# A nanobody against a bacterial cytotoxin, side chain by side chain

A glutamate on a strand near the N-terminus of a bacterial cytotoxin is the landmark of this site: the starting nanobody hydrogen-bonds to it along a stretch of CDR2 backbone. Around it, the target offers nonpolar side chains on its strands and a mix of aromatic and basic ones on its helices.

Target sequence: MNFLETPRFKRAYKSLPEEAKERVKTSLRMLAVNPKHPSLHVKKIKGARDIWEARAGLDYRVTFQIVRDYFILRNVGHHDPTLRNP

Starting nanobody: EVQLVESGGGLVQPGGSLRLSCAASGFSLSESPMGWFRQAPGQEREFVAWIFAVIGLTYYSDSAKGRFTISRDNAKNTVYLQMNSLKPEDTGVYFCAKLDVGSPLPKIFGSWGQGTQVTVSS

Modelled complex:
């Protein structure tokens, strides 16, 4: 499975503290190898068509869609703002 | 206009190494994820390696893991594929690609180079 970065994801990622960037990288490495890894807590977002979330540590979330062989990375950030705009 | 020009292919014996280059123009590599794909005659194009724009992660197909390394030089706007321990099964035309996601509906579309031939033969 491969990742594509949307413009919104790129902007959100660039704005993260360096420590958060490292957590996001770690979670994306795990997601690529095993999307079912328990620490990721991958699940569909209620009320959003085919948008998924994964954990990047306790405080952060990554949102994505799945299209063919690609994870389309949509947003990243603190839990509430990210899930409000997935 | 986006242009991608692959080079560095050739004939090599099994176990050998090659380094492919992909010179990009019309966009900045620092802003775009890039990938390498390959196609053997009569086969569909298959994924080989991927590198993120801002995350700095890389991915490989199962067949490439441990043997191939994708990298980039943003100053030269060039992506590389270092291929080690080459096998006859690696024979094919290698393409670099810029894949993008459309909006508002996610559609994947790509810009491709002309390809460079890699032949692994004893």
């Amino acid at each position: 499975m491969n990742f594509l970065e949307t413009p919104r994801f790129k902007r959100a990622y660039k704005s993260l503290p360096e420590e958060a960037k490292e957590r996001v990288k770690t979670s994306l490495r795990m997601l690529a190898v095993n999307p079912k890894h328990p620490s990721l807590h991958v699940k569909k977002i209620k009320g959003a068509r085919d948008i998924w979330e994964a954990r990047a540590g306790l405080d952060y979330r990554v949102t994505f869609q799945i299209v063919r062989d690609y994870f389309i990375l949509r947003n990243v950030g603190h839990h509430d703002p990210t899930l409000r705009n997935p | 206009e986006v242009q991608l020009v692959e080079s560095g292919g050739g004939l090599v014996q099994p176990g050998g190494s090659l380094r492919l280059s992909c010179a990009a123009s019309g966009f900045s590599l620092s802003e775009s994820p890039m990938g390498w794909f390959r196609q053997a005659p009569g086969q569909e194009r298959e994924f080989v390696a991927w590198i993120f724009a801002v995350i700095g992660l890389t991915y490989y197909s199962d067949s490439a893991k441990g043997r191939f390394t994708i990298s980039r030089d943003n100053a030269k706007n060039t992506v590389y594929l270092q291929m080690n321990s080459l096998k006859p099964e690696d024979t094919g035309v290698y393409f670099c690609a810029k894949l993008d996601v459309g909006s508002p509906l996610p559609k994947i579309f790509g810009s491709w180079g002309q390809g460079t031939q890699v032949t692994v033969s004893s």

All structures and outcomes here are computed, and no affinity is measured. Residues are numbered sequentially along each chain, without an antibody numbering scheme.

At the start, binder Ala53, Val54 and Ile55 supply the backbone that meets target Glu5. CDR2 also rests against the helices, while CDR3 covers target Leu4, Val67, Tyr70 and Ile72. Each mutant is made from the current lead and compared with it.

## CDR2 between strand and helix

What does F52M do in the middle of CDR2? It comes out ahead in the prediction and becomes the current lead. Met52 lies against target Phe3 and Glu5, just as the phenylalanine does. Nearby, binder Trp50 gains contact with target Asn2 and Tyr70, and binder Ile55 trades packing on target Glu5 for Lys25. A flexible nonpolar chain may let the loop settle more comfortably than a rigid ring allows.

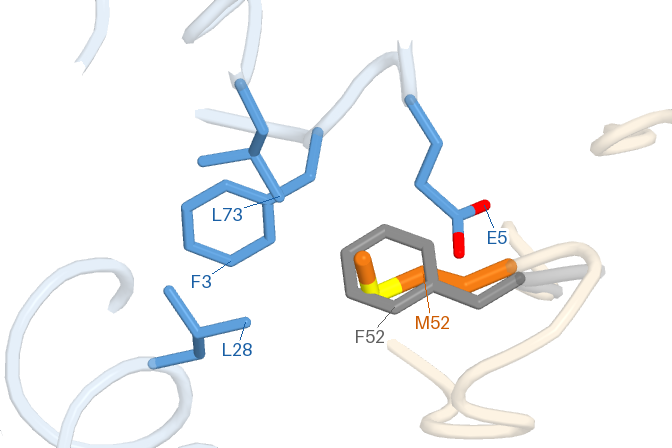
F52M, with the old side chain gray, the new one orange, and target Phe3, Glu5, Leu28 and Leu73 blue. Throughout, dashed lines are the polar contacts of just the one model drawn; some don't hold up in repeat predictions, and the text doesn't count them.

How does Y59A fare at the end of CDR2? It is predicted to be tolerated, and the current lead stays. Tyr59 rests on target Phe3 and Ala32, whereas alanine only grazes target Asn2. Binder Leu57 picks up target Leu28, so the ring's contribution is probably small or easily offset.

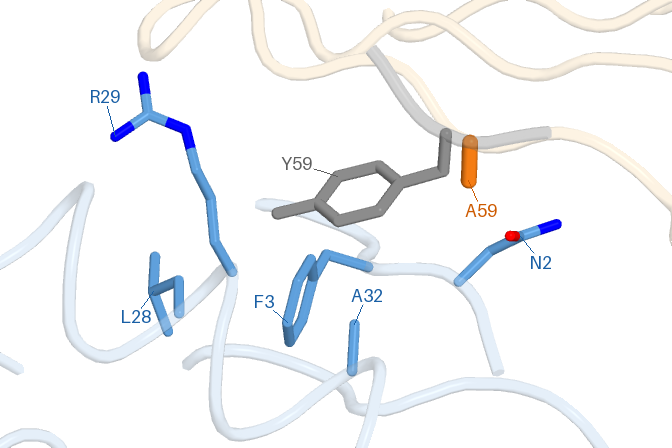
Y59A beside target Asn2, Phe3 and Ala32.

What follows from L57R in the same loop? This change is expected to reduce affinity sharply. Leu57 leans on target Lys25 and Arg29, but the mutant cannot be placed reliably, so its contacts are unknown. Leucine suits the hydrocarbon stems of those basic residues, while arginine would plausibly be repelled by their charges.

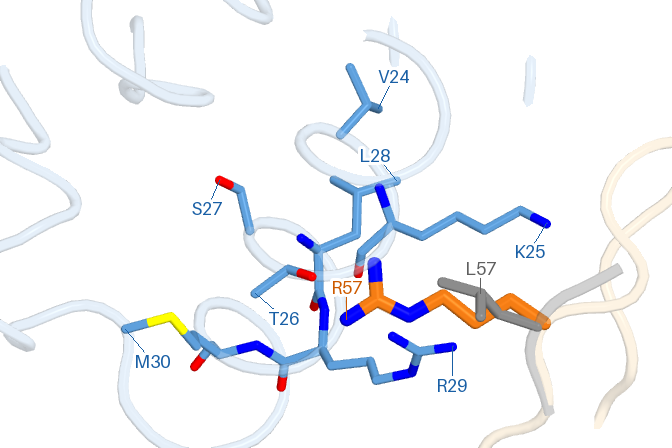
L57R laid onto the earlier design's pose, near target Lys25, Leu28 and Arg29.

What happens when M52Y puts a phenol ring in CDR2? The mutant comes out behind in the prediction. Tyr52 keeps target Phe3, hydrogen-bonds to its backbone and reaches Asn2, but gives up methionine's packing on Glu5. Binder Trp50 also loses target Tyr70, and binder Val54 loses target Lys14. The ring seems to shift the loop at a cost that new contacts do not repay.

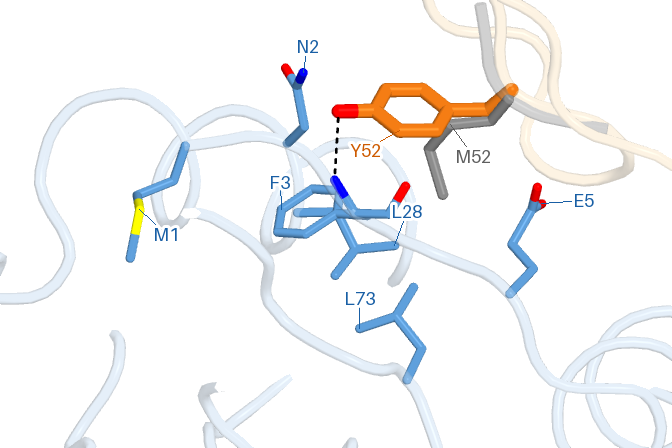
M52Y with target Asn2, Phe3 and Glu5.

How does the helical face receive I55Y in CDR2? It is predicted to diminish binding. Ile55 touches target Phe9, Tyr13 and Lys25, and its backbone bonds to Glu5. Tyrosine adds target Leu28 but loses both Phe9 and that bond, suggesting that it is too bulky to leave the backbone in place.

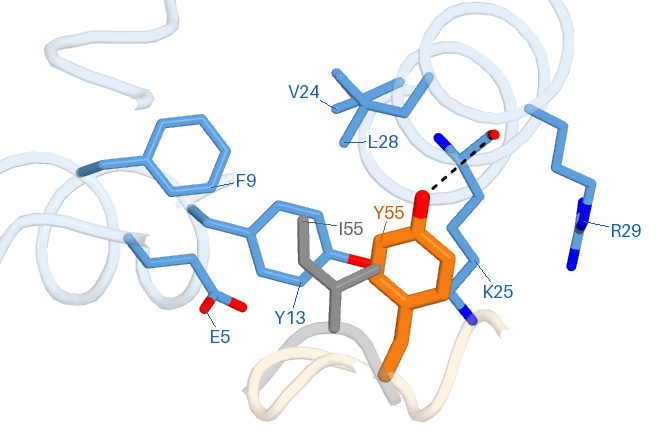
I55Y among target Glu5, Phe9, Tyr13, Lys25 and Leu28.

## The strand patch and the helical face

What is the effect of I108F in CDR3? It is predicted to be severely damaging. Ile108 sits against target Leu4, Val67 and Tyr70, and no dependable arrangement emerges with phenylalanine. Both side chains are nonpolar, so the likely difficulty is the ring's size and shape.

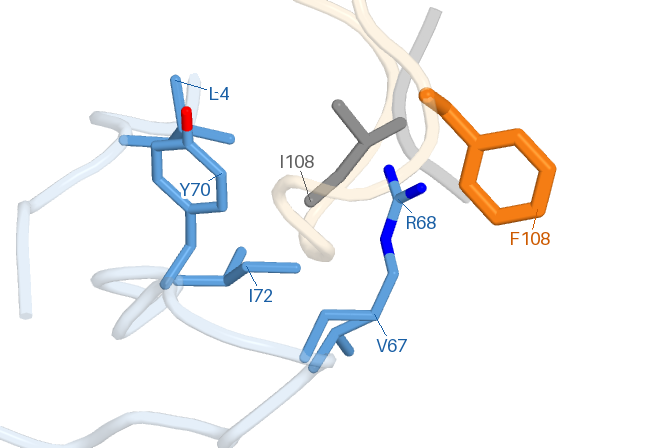
I108F laid onto the earlier design's pose, with target Leu4, Val67, Tyr70 and Ile72.

Where does I55V, a carbon shorter, leave CDR2? It is expected to enhance affinity and joins F52M in the current lead. Valine preserves the backbone bond to target Glu5 and the packing on Phe9, Tyr13 and Lys25, while adding Leu28. Taken with the tyrosine result, this suggests a tight space where a compact side chain seats best.

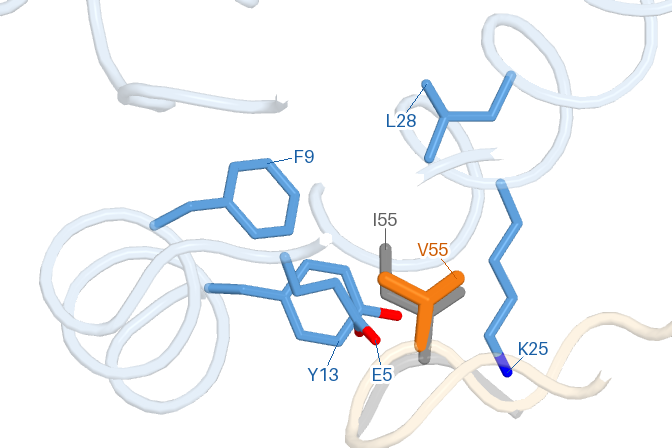
I55V with target Glu5, Phe9, Tyr13, Lys25 and Leu28.

What comes of E31D in CDR1? Predicted binding is about the same, and glutamate stays. Glu31 forms salt bridges with target Lys10 and Lys14, whereas the shorter aspartate retains only the backbone hydrogen bond to Lys10. The bridges appear to add little, as is common when water competes for charged groups.

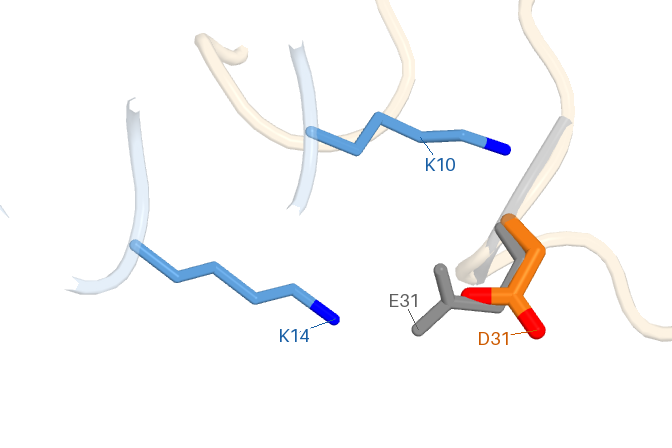
E31D facing target Lys10 and Lys14.

How does M52V play out in CDR2? It falls far behind in the prediction. Valine still touches target Phe3 and Glu5, so its own contacts do not explain the drop. Among the shifts around it, binder Trp50 loses target Tyr70 and binder Val55 loses target Lys25. A short, branched side chain may fill the space less well than methionine.

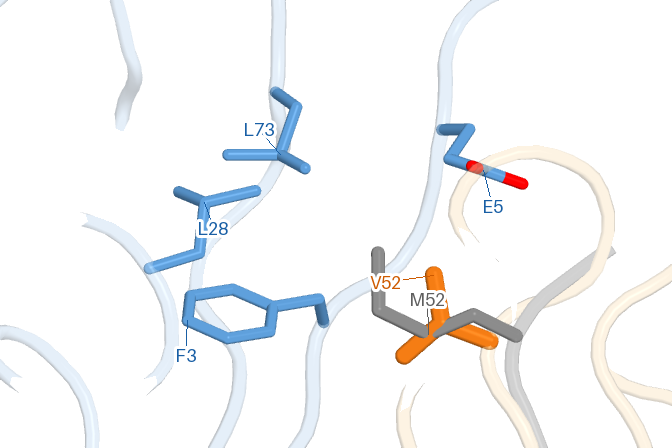
M52V near target Phe3, Glu5, Leu28 and Leu73.

What does V54W bring to CDR2? A large loss of affinity is predicted. Val54 nestles against target Lys10, Tyr13 and Lys14. Tryptophan keeps the lysines and the backbone bond to target Glu5, but packs against Glu5 in place of Tyr13, and binder Glu31 loses its salt bridges. Since E31D sheds those bridges harmlessly, poor fit of the large ring is the likelier cause.

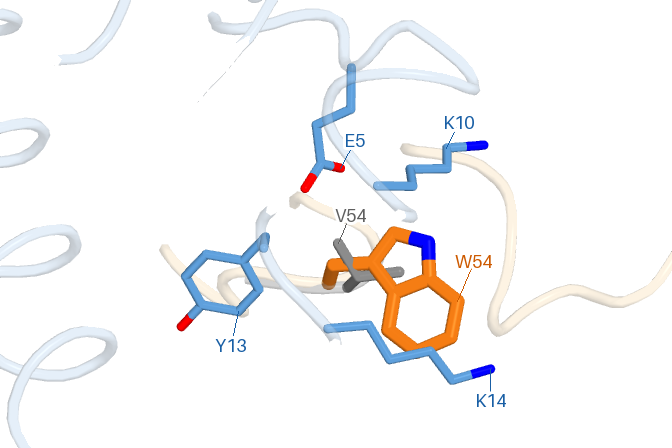
V54W beside target Glu5, Lys10, Tyr13 and Lys14.

And V54M at the same position? It is predicted to be damaging, though less so than tryptophan. Methionine holds the backbone bond to target Glu5 and still meets Lys10 and Tyr13, but loses Lys14. Both larger residues give up part of valine's packing, which points to a preference for compactness.

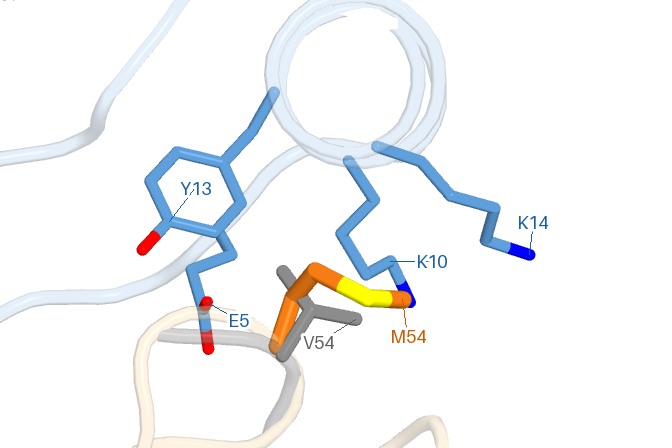
V54M beside target Glu5, Lys10, Tyr13 and Lys14.

## Along the target's N-terminal strand

How does Y59T compare at the end of CDR2? It comes out level in the prediction and is not carried forward. Threonine exchanges the ring's packing on target Phe3 and Ala32 for a hydrogen bond to Asn2, while binder Leu57 gains target Leu28. These gains and losses may roughly cancel.

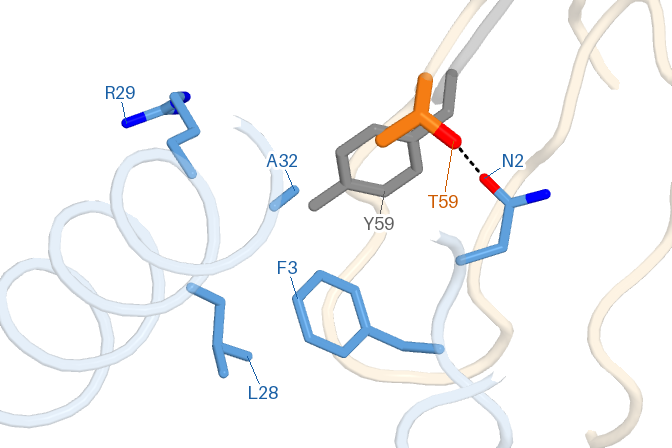
Y59T with target Asn2, Phe3, Leu28 and Ala32.

What about Y59S, with a smaller hydroxyl side chain? Expected affinity hardly moves, so Tyr59 remains. Serine likewise bonds to target Asn2 and gives up Phe3 and Ala32. Alanine does about as well without that bond, implying that it matters little.

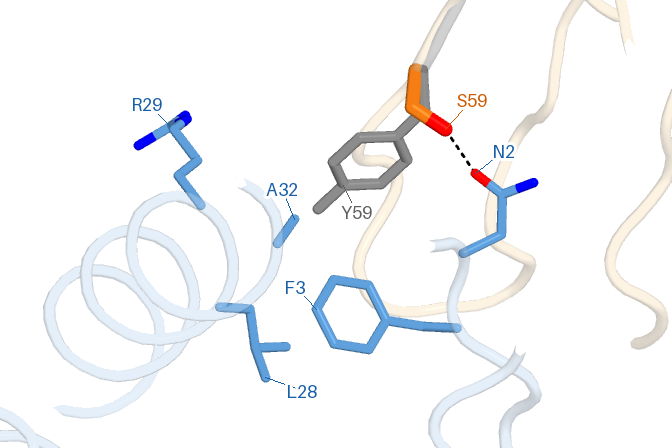
Y59S with target Asn2, Phe3 and Ala32.

What results when A53R adds a positive charge to CDR2? It is predicted to diminish binding greatly. The backbone of Ala53 bonds to target Glu5, but Arg53 loses that bond and only brushes the glutamate, despite their opposite charges. Binder Pro33 also leaves target Leu4, and the salt bridges of binder Glu31 disappear. The long side chain probably disturbs how the loop sits.

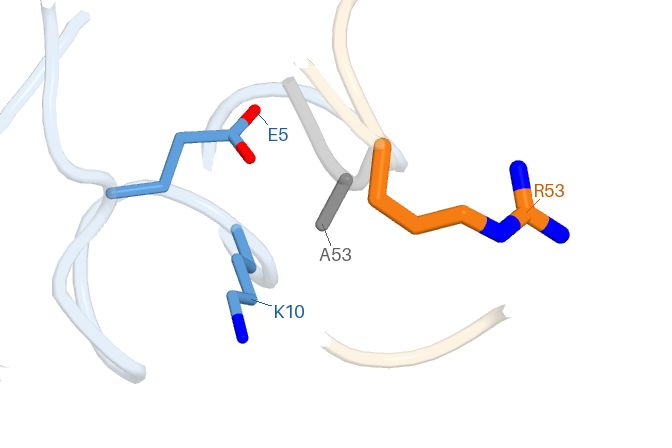
A53R near target Glu5 and Lys10.

Where does Y59M land, with a flexible nonpolar chain ending CDR2? The change is predicted to be tolerated, leaving the current lead as it is. Methionine keeps target Phe3 and swaps Ala32 for Asn2, while binder Val55 loses target Lys25. With such different residues performing alike, position 59 looks like a forgiving edge.

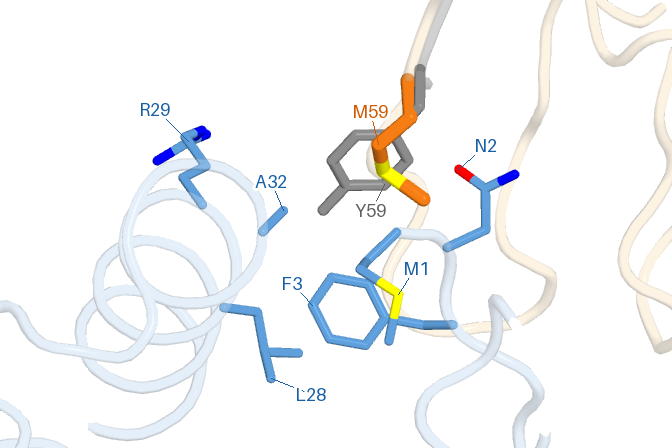
Y59M with target Met1, Asn2, Phe3 and Ala32.

What does P33A do in CDR1? It is predicted to boost binding and enters the current lead alongside F52M and I55V. Pro33 presses on target Leu4, whereas alanine only skims Phe3, Leu4 and Glu5. Binder Leu99 now reaches target Leu4, and binder Glu31 loses its bridge to target Lys10. Alanine's own contacts do not explain the gain, but removing the rigid ring may let neighboring loops fit more closely.

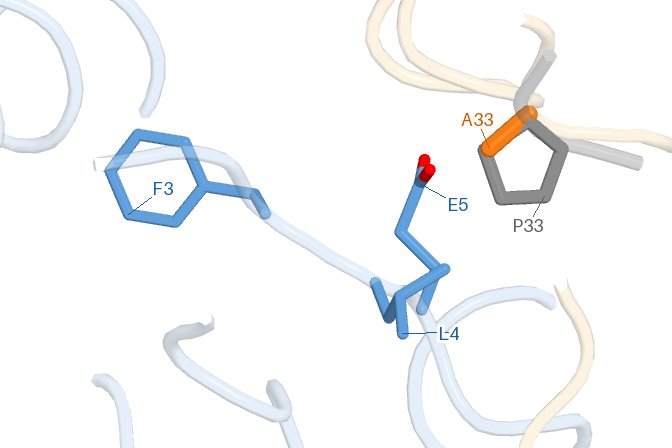
P33A next to target Phe3, Leu4 and Glu5.

How does CDR2 respond to M52H? A steep fall in affinity is expected. Met52 now lies against target Phe3, Glu5 and Leu28, while the histidine mutant yields no trustworthy placement. A polar ring probably suits this largely nonpolar space poorly, and methionine's combination of reach and flexibility may be what sets it above the other residues tried here.

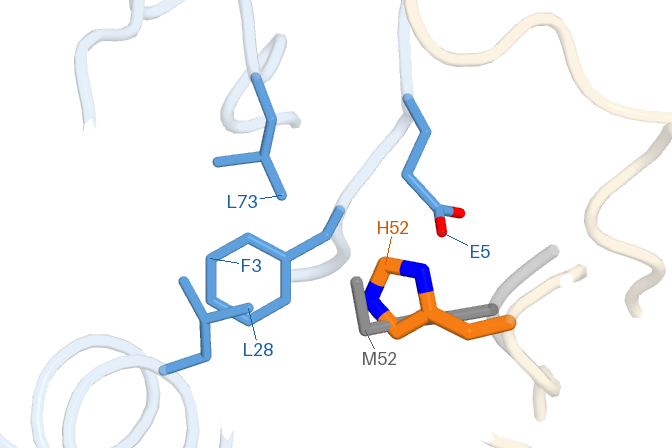
M52H laid onto the earlier design's pose, with target Phe3, Glu5, Leu28 and Leu73.

## CDR3 across the strands

What difference does P106N make in CDR3? It is roughly neutral in the prediction, and proline is retained. Pro106 covers target Gln65 and Val67, while asparagine makes only glancing contact with Val67, and binder Leu99 loses target Leu4. This packing appears to be dispensable.

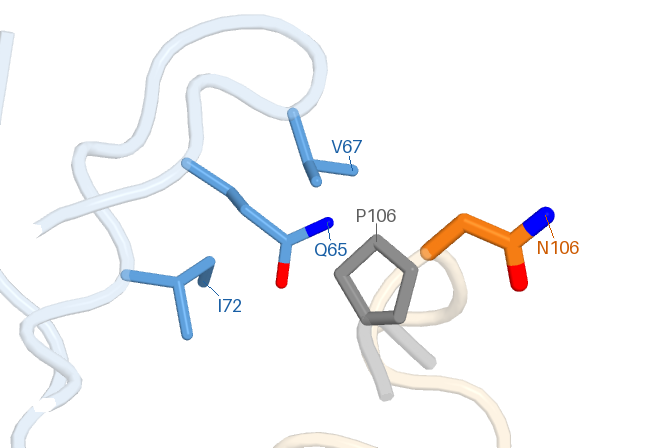
P106N near target Gln65, Val67 and Ile72.

How does I108R fare in the same loop? The mutant comes out far behind in the prediction. Ile108 now meets target Leu4, Val67, Tyr70 and Ile72, but arginine finds no lasting partner. Binder Leu99 also loses target Leu4, and binder Pro106 loses target Val67. Burying a charge here is presumably costly, and together with I108F this suggests that the patch needs a modest aliphatic side chain.

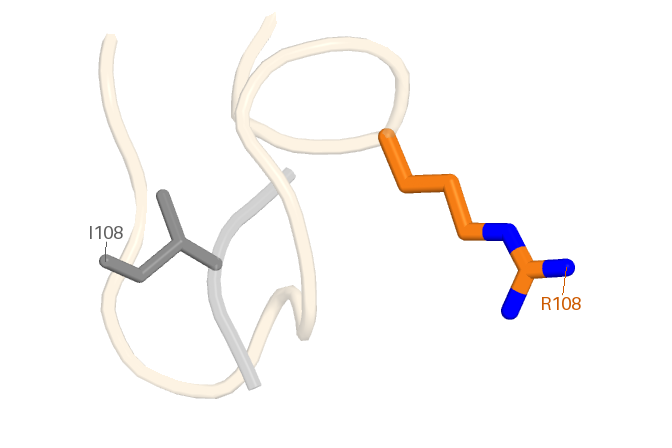
I108R, with the old binder laid onto the new pose and no target residue drawn.

## The whole interface

The best design carries P33A, F52M and I55V. It comes out far ahead of the start in the prediction, and its interface is modelled with confidence.

Final nanobody: EVQLVESGGGLVQPGGSLRLSCAASGFSLSESAMGWFRQAPGQEREFVAWIMAVVGLTYYSDSAKGRFTISRDNAKNTVYLQMNSLKPEDTGVYFCAKLDVGSPLPKIFGSWGQGTQVTVSS

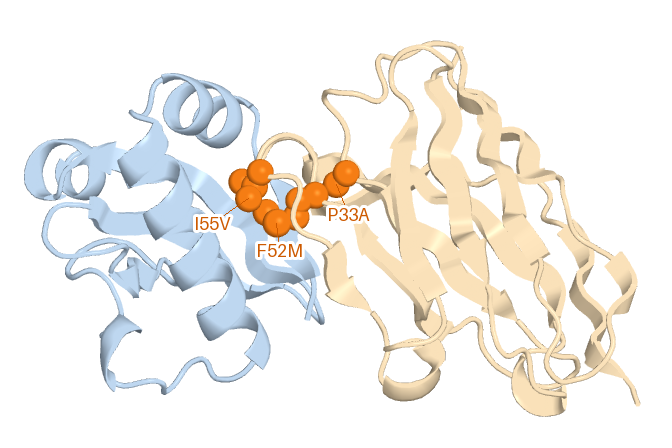
The final complex, with the target pale blue, the binder pale orange and the side chains that differ from the start as orange spheres.

The predictions favor a compact CDR2 whose backbone at positions 53 to 55 can hydrogen-bond to target Glu5. Among the residues tried, that means alanine at 53 and valines at 54 and 55, the latter pair resting on the helical face around target Tyr13. Binder position 52 does best with a long, flexible methionine against target Phe3, and 33 prefers alanine to proline. Leucine at 57 suits the stems of target Lys25 and Arg29, while isoleucine at 108 fits the nonpolar patch of target Leu4, Val67, Tyr70 and Ile72. Binder Trp50, Leu99 and Val101 also line the strands, though no mutant tests them.

Binder position 59 accepts varied side chains, and 31 and 106 each tolerate the change tried. The predictions weigh against extra bulk at 53 to 55, rings or a short branched residue at 52, an aromatic ring at 108, and arginine at 53, 57 or 108.